# Nanobody mutations at a nucleotidyltransferase surface

A phenylalanine on one of the target's helices marks this site, with greasy side chains beside it and charged residues around the rim. The target is a polymerase beta nucleotidyltransferase domain-containing protein from Bacteria candidate phyla, and the binder is a nanobody. All structures and binding effects here are model predictions, not experimental findings.

Target sequence: MAKMPQRSNVRKISLFGSRLHGDFSDTSDIDLLLELAEPVGYFELVRMQDYFEESLGEKVDLVEPEALSKYFRSQVLAEAEPIYEG

Starting nanobody: QVQLVESGGGLVQAGDSLRLSCAASGRGSGLYNYGWFRQALGKEREFVAVIMGIFGDTYYTDSVKGRFTISRDNAKNTVYLQMNSLKPEDTAVYYCARSASPKVNPYKLAEDYAYWGQGTQVTVSS

Backbone model:
């Protein structure tokens, strides 16, 4: 728990809500926006998401900015609440 | 609406150990800052310890460092304060507190927290 995969690579983690974008289900998932200094592969993103799910005890949707819908990306980035800055 | 319920206080002798618990309601409890504060009779509430945010970094006031340990159990939505080598000066009402949001925030002042428990009395006799 003290050490997350790729912790030194994380610039910023922000919280954003599904209600901001009618495209996401309003469920129990925690939506986290992940900004990295260097890109990582899909399997490493899955390991990072698993880490957060285990440490928070809740389902987590870990999203990089490039994966956001282009129609809502600017709004999500503007409205997301930073919860970690490296 | 978040509720915080402290437990584990009591009367102990100097040198004893005691573990306080703070049961928290609500989702995403591991995202928030959780602090312990204490208030001795006739004194202002003072910062004791914090466990911070998503990575769980911990910080302590100087007078308890090395003796007190804050921790949390996400499965139980509970924050703990393990108090070892207790001294009469540790006698106080101990309060659990949570930040208003997961946002990156300062942690040392009572005003940095929005939700508070009712407190649990710890009395350390000499």
């Amino acid at each position: 728990m003290a050490k997350m995969p790729q912790r030194s690579n994380v610039r910023k983690i922000s919280l954003f809500g599904s209600r901001l974008h009618g495209d996401f289900s309003d469920t129990s998932d925690i939506d986290l926006l992940l900004e990295l200094a260097e890109p990582v592969g899909y399997f490493e993103l899955v390991r990072m998401q698993d880490y957060f799910e285990e440490s928070l005890g809740e389902k987590v949707d870990l999203v990089e900015p490039e994966a956001l819908s282009k129609y809502f990306r600017s709004q999500v980035l503007a409205e997301a609440e930073p919860i970690y800055e490296g | 609406q978040v509720q915080l319920v402290e437990s584990g206080g009591g009367l102990v002798q100097a040198g004893d150990s005691l573990r306080l618990s703070c049961a928290a309601s609500g989702r995403g409890s591991g995202l928030y800052n959780y602090g312990w504060f204490r208030q001795a009779l006739g004194k202002e509430r003072e910062f004791v310890a914090v466990i911070m945010g998503i990575f769980g970094d911990t910080y302590y006031t100087d007078s308890v460092k090395g003796r007190f340990t804050i921790s949390r159990d996400n499965a139980k939505n509970t924050v703990y304060l393990q108090m070892n080598s207790l001294k009469p000066e540790d006698t106080a009402v101990y309060y659990c507190a949570r930040s208003a949001s997961p946002k990156v925030n300062p942690y040392k002042l009572a005003e940095d927290y929005a939700y508070w428990g009712q407190g649990t009395q710890v009395t350390v006799s000499s």

Numbering runs sequentially along each chain, without an antibody scheme.

Initially, the binder's CDR2 sets I54 against the target's F52 and F55 among target M4, R7, I13, F52 and Y84. Binder R27 and D57 form salt bridges with target E58 and R7, respectively, while CDR3 follows the target's strand from E81 to Y84. Each mutant is compared with the parent sequence, the best design up to that point.

## G28→H, G30→Y and I54→T

These mutations in CDR1 and CDR2 are predicted to be severely damaging. In the parent, G28 makes a backbone hydrogen bond to target E58, G30 grazes target L56, and I54 meets target F52. The mutant cannot be placed reliably. Bulk replacing the glycines or polarity at 54 could be responsible.

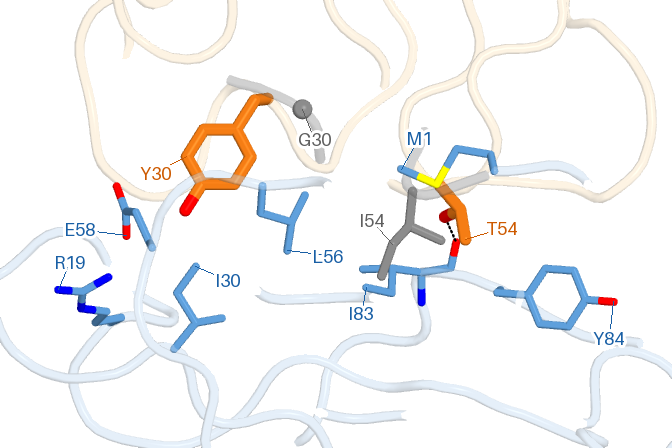
I54→T and G30→Y near target L56, E58 and I83, with old side chains gray, new ones orange and target residues blue. Dashes in these pictures mark polar contacts in a single prediction; the text counts only contacts that most of the models share.

## R27→V, K103→R and V104→E

This CDR1 and CDR3 combination is predicted to be tolerated, without gain. V27 trades the salt bridge to target E58 for contact with target F24 and S25. R103 leaves target E81, pairing with E85 and hydrogen-bonding to the P82 backbone. E104 loses valine's packing and moves its backbone hydrogen bond from target P82 to I83. Gains and losses may cancel, and the parent stays.

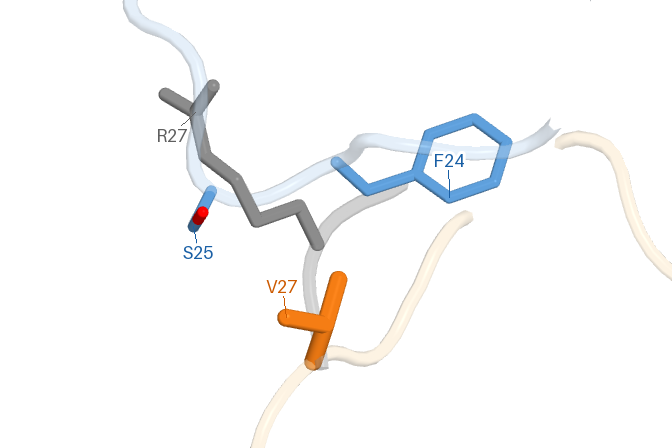
R27→V beside target F24 and S25, with the old binder laid onto the new pose.

## I54→F

Alone, this CDR2 mutation is expected to hurt. Isoleucine rests against the target's helical F52, whereas phenylalanine leaves the binding arrangement uncertain. Both are hydrophobic, so shape is the likely issue: a rigid ring may not fit where a compact branched chain does.

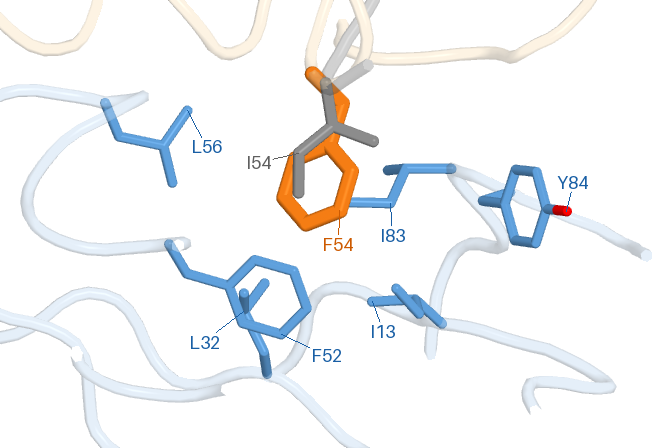
I54→F with target F52, L56, I83 and Y84.

## L31→Y

In silico, this CDR1 mutant performs about as well as the parent, which is retained. Leucine touches target I30 and L56. Tyrosine keeps I30 and exchanges L56 for L15 and I83, while binder P102 gains contact with target E81. The ring apparently swaps one greasy patch for a comparable one.

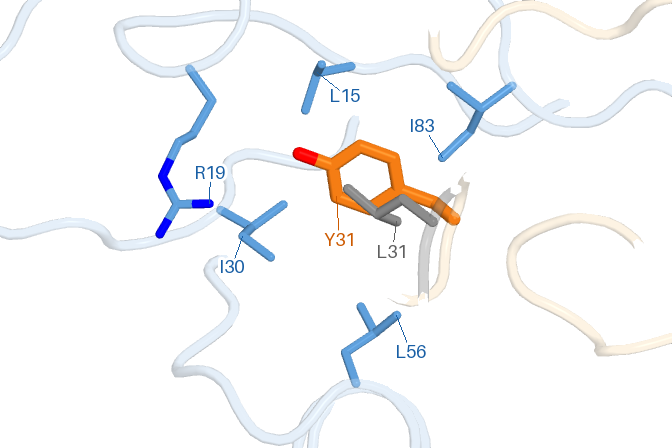
L31→Y among target L15, I30, L56 and I83.

## S29→D, L31→V and P102→R

Together, these CDR1 and CDR3 mutations are computed to be highly unfavorable. The parent's S29 brushes target E58, L31 meets target I30 and L56, and P102 lies against target I83. No dependable placement emerges for the mutant. Aspartate may repel E58, or replacing proline with charged, flexible arginine may unsettle CDR3, but neither effect is isolated.

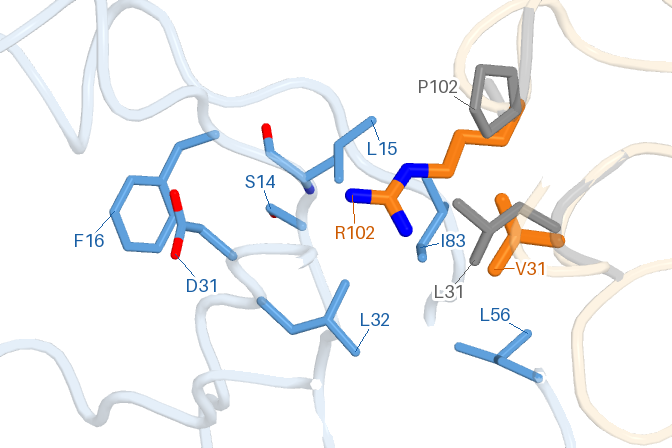
P102→R and L31→V near target L15, L56 and I83, with the mutant laid onto the earlier pose.

## L31→D

An acid at this CDR1 position is predicted to leave binding about unchanged. Leucine's contacts with target I30 and L56 vanish, aspartate finds no lasting partner, and the nanobody docks differently. The tie therefore does not show that this greasy patch accepts charge. The parent stays.

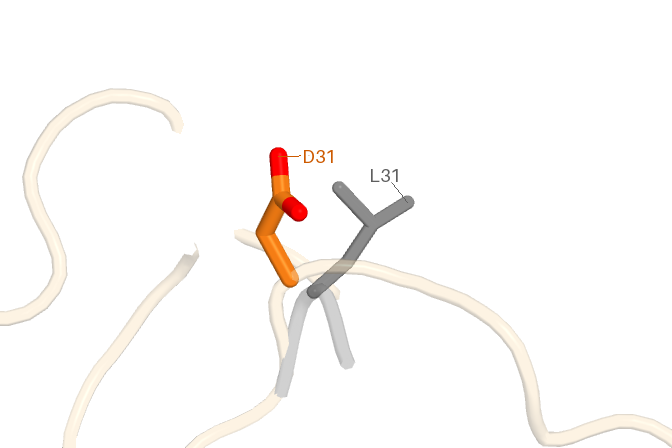
L31→D, with the old binder laid onto the new pose and no target residue close enough to draw.

## G30→A, D57→N and S101→V

With one mutation in each CDR, this mutant underperforms in silico. In the parent, G30 skims target L56, D57 pairs with target R7, and S101 has no regular partner. The mutant's position is unresolved. Neutral asparagine cannot preserve the salt bridge, a plausible cause, though the other mutations may contribute.

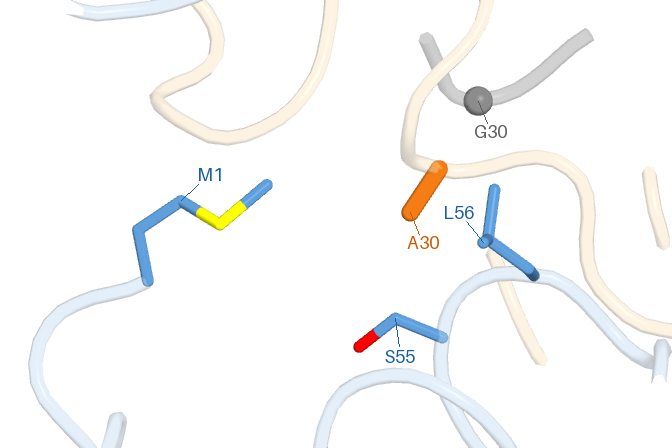
G30→A near target M1, S55 and L56.

## L31→E

The longer acid is predicted to be tolerated and does not displace the parent. Like aspartate, glutamate gives up target I30 and L56, makes no persistent contact and comes with a different pose. The binder's leucine seems dispensable when another docking arrangement is available.

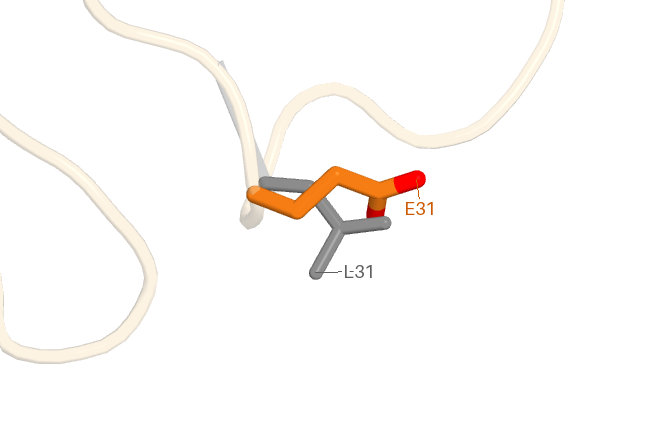
L31→E, with the old binder laid onto the new pose and no target residue within drawing range.

## G28→L, L31→I and K103→I

These CDR1 and CDR3 mutations are predicted to strengthen binding, and the mutant becomes the parent sequence. The pose shifts. L28 replaces glycine's hydrogen bond to target E58 with packing against target L15, F24 and I30. Binder I31 now meets target I83 instead of I30 and L56.

Where lysine touched target E81, I103 lies along the strand from P82 to E85, and neighboring binder V104 loses target Y84. Burying more nonpolar surface probably explains the gain, but no single mutation can claim it.

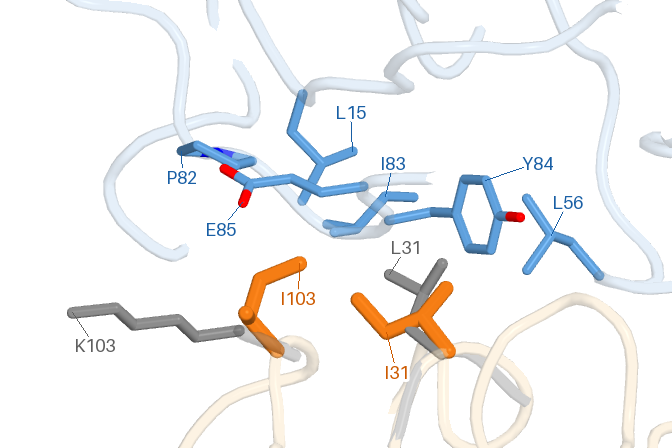
K103→I and L31→I near target L15 and P82 to E85, with the old binder laid onto the new pose.

## G30→R, I31→L and F55→W

This set in CDR1 and CDR2 is expected to hurt badly. The parent's G30 lightly touches target L56, I31 meets target I83, and F55 nestles among target M4, R7, I13, Y51, F52 and Y84. The mutant finds no convincing pose. Tryptophan may overfill that pocket, or arginine may crowd the helix.

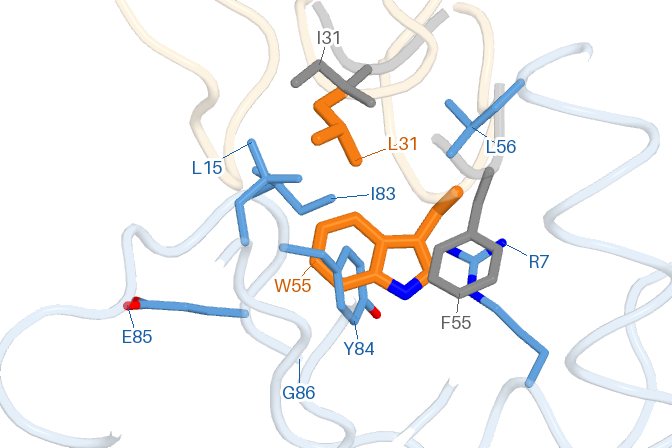
F55→W and I31→L near target R7, L56, I83 and Y84, with the mutant laid onto the earlier pose.

## S29→F, S101→T and V104→I

This CDR1 and CDR3 mutant outperforms the parent in silico, and all three mutations are carried forward. None of these positions holds a steady contact with the target before or after, so contacts do not explain the gain. An effect on loop shape is possible.

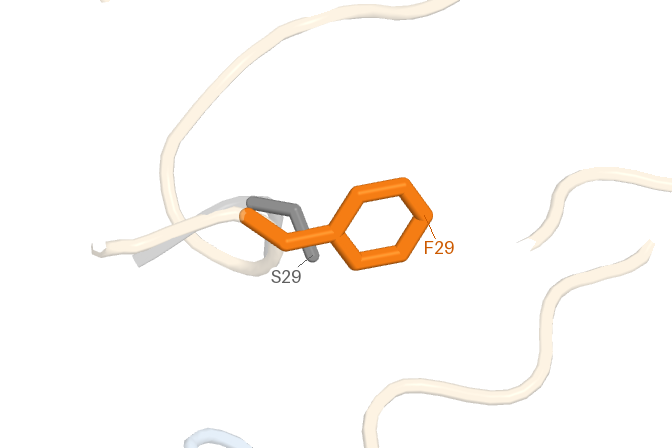
S29→F, with no target residue close enough to draw.

## I103→L, A110→E and D112→E

These CDR3 mutations are predicted to weaken binding sharply. Leucine covers the same target stretch as isoleucine, P82 to E85, and binder positions 110 and 112 have no stable partner in either design. The contacts leave the loss unexplained, although altered branching or added negative charge could matter.

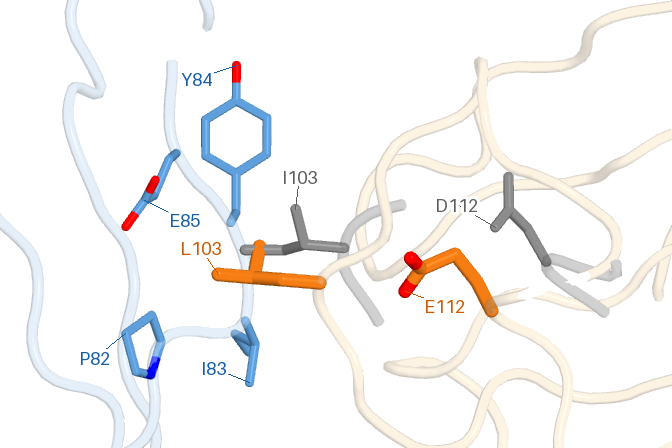
I103→L and D112→E, shown with target P82, I83, Y84 and E85.

## I54→L, F55→Q and I103→V

This CDR2 and CDR3 mutant underperforms by a wide margin in silico. The parent's I54 touches target F52 and L56, F55 occupies the pocket beside it, and I103 covers the target's strand. The mutant cannot be confidently docked. Polar glutamine in place of the aromatic ring is the leading suspect, though both isoleucines also change.

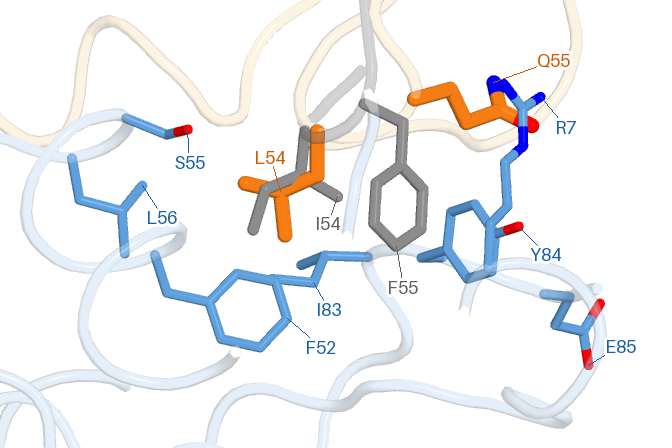
I54→L and F55→Q with target R7, F52, L56 and Y84.

## L28→Y, F55→T and T58→D

These CDR1 and CDR2 mutations are computed to be strongly unfavorable. Y28 keeps target I30 and adds packing and a backbone hydrogen bond with target R19. Binder position 58, previously unengaged, now grazes target K3, and binder I54 gains target I83, Y84 and a backbone hydrogen bond to Y51.

T55, however, retains only target R7 and Y84, losing M4, I13, Y51 and F52. The new contacts apparently cannot compensate for an underfilled pocket.

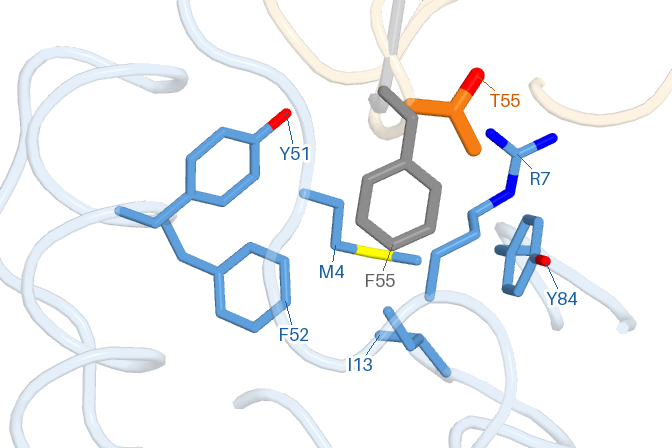
F55→T among target M4, R7, I13, Y51, F52 and Y84.

## F55→I, T58→V and P102→F

A large loss of binding is predicted for this CDR2 and CDR3 combination. I55 keeps target M4 and Y84 and makes a backbone hydrogen bond to Y51, but loses R7, I13 and F52. Binder position 58 stays unengaged, F102 adds target L15 and E81 to proline's contact with I83, and binder I54 also reaches I83.

Hydrophobicity alone seems insufficient at 55, although losing the proline may share the blame.

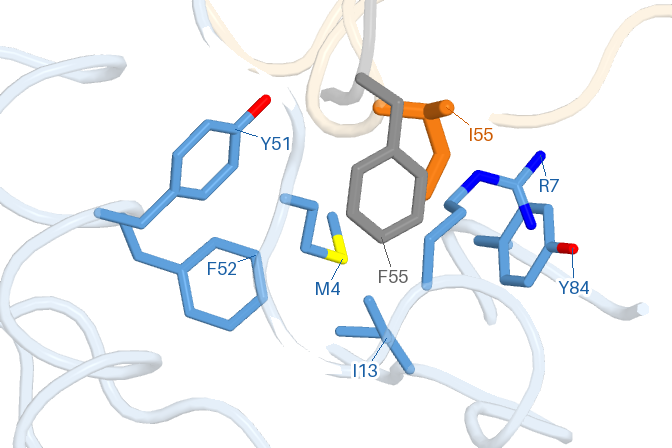
F55→I among target M4, R7, I13, Y51, F52 and Y84.

## G30→A

This single CDR1 mutation is predicted to be advantageous and is kept. Glycine only skims target L56, while alanine lightly touches both S55 and L56. The methyl group may fill a small gap or stiffen the loop. This suggests that D57→N or S101→V caused the earlier loss involving G30→A, though the parent has since changed.

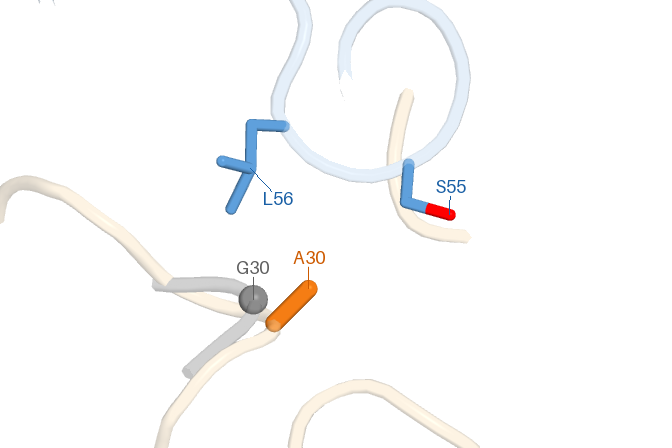
G30→A beside target S55 and L56.

## The resulting design

The best design carries G28→L, S29→F, G30→A, L31→I, S101→T, K103→I and V104→I. It far outperforms the starting nanobody in silico, with moderate confidence in its predicted interface.

Final nanobody: QVQLVESGGGLVQAGDSLRLSCAASGRLFAIYNYGWFRQALGKEREFVAVIMGIFGDTYYTDSVKGRFTISRDNAKNTVYLQMNSLKPEDTAVYYCARSATPIINPYKLAEDYAYWGQGTQVTVSS

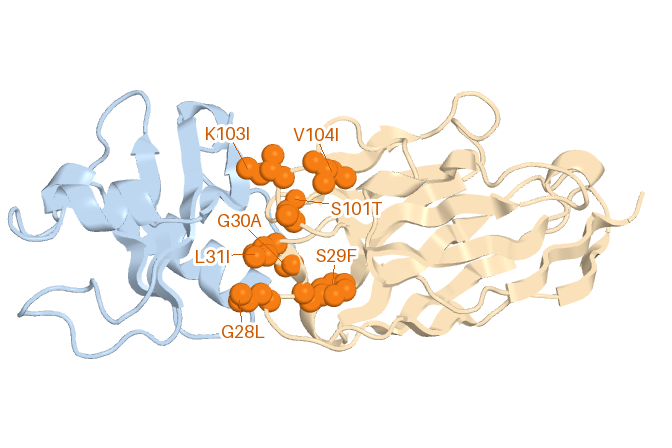
The final complex, with the target pale blue, the binder pale orange and side chains that differ from the start as orange spheres.

## What this target wants from a binder

The predictions favor phenylalanine at binder position 55, among target M4, R7, I13, Y51, F52 and Y84, and isoleucine at 54, against target F52 and L56. Every mutant replacing either fares worse, though only I54→F is tested alone.

They also favor nonpolar cover for the target's strands: binder L28 on I30, I31 and P102 on I83, and I103 along P82 to E85. Small alanine suits binder position 30. At the rim, binder D57 pairs with target R7, framework N74 hydrogen-bonds to the backbone of target S55, and R27 makes a seemingly replaceable salt bridge with target E58.

The models argue against a ring at 54 and, less conclusively because the mutations come in groups, against resizing the ring at 55, adding bulk at 30, neutralizing D57 or replacing P102.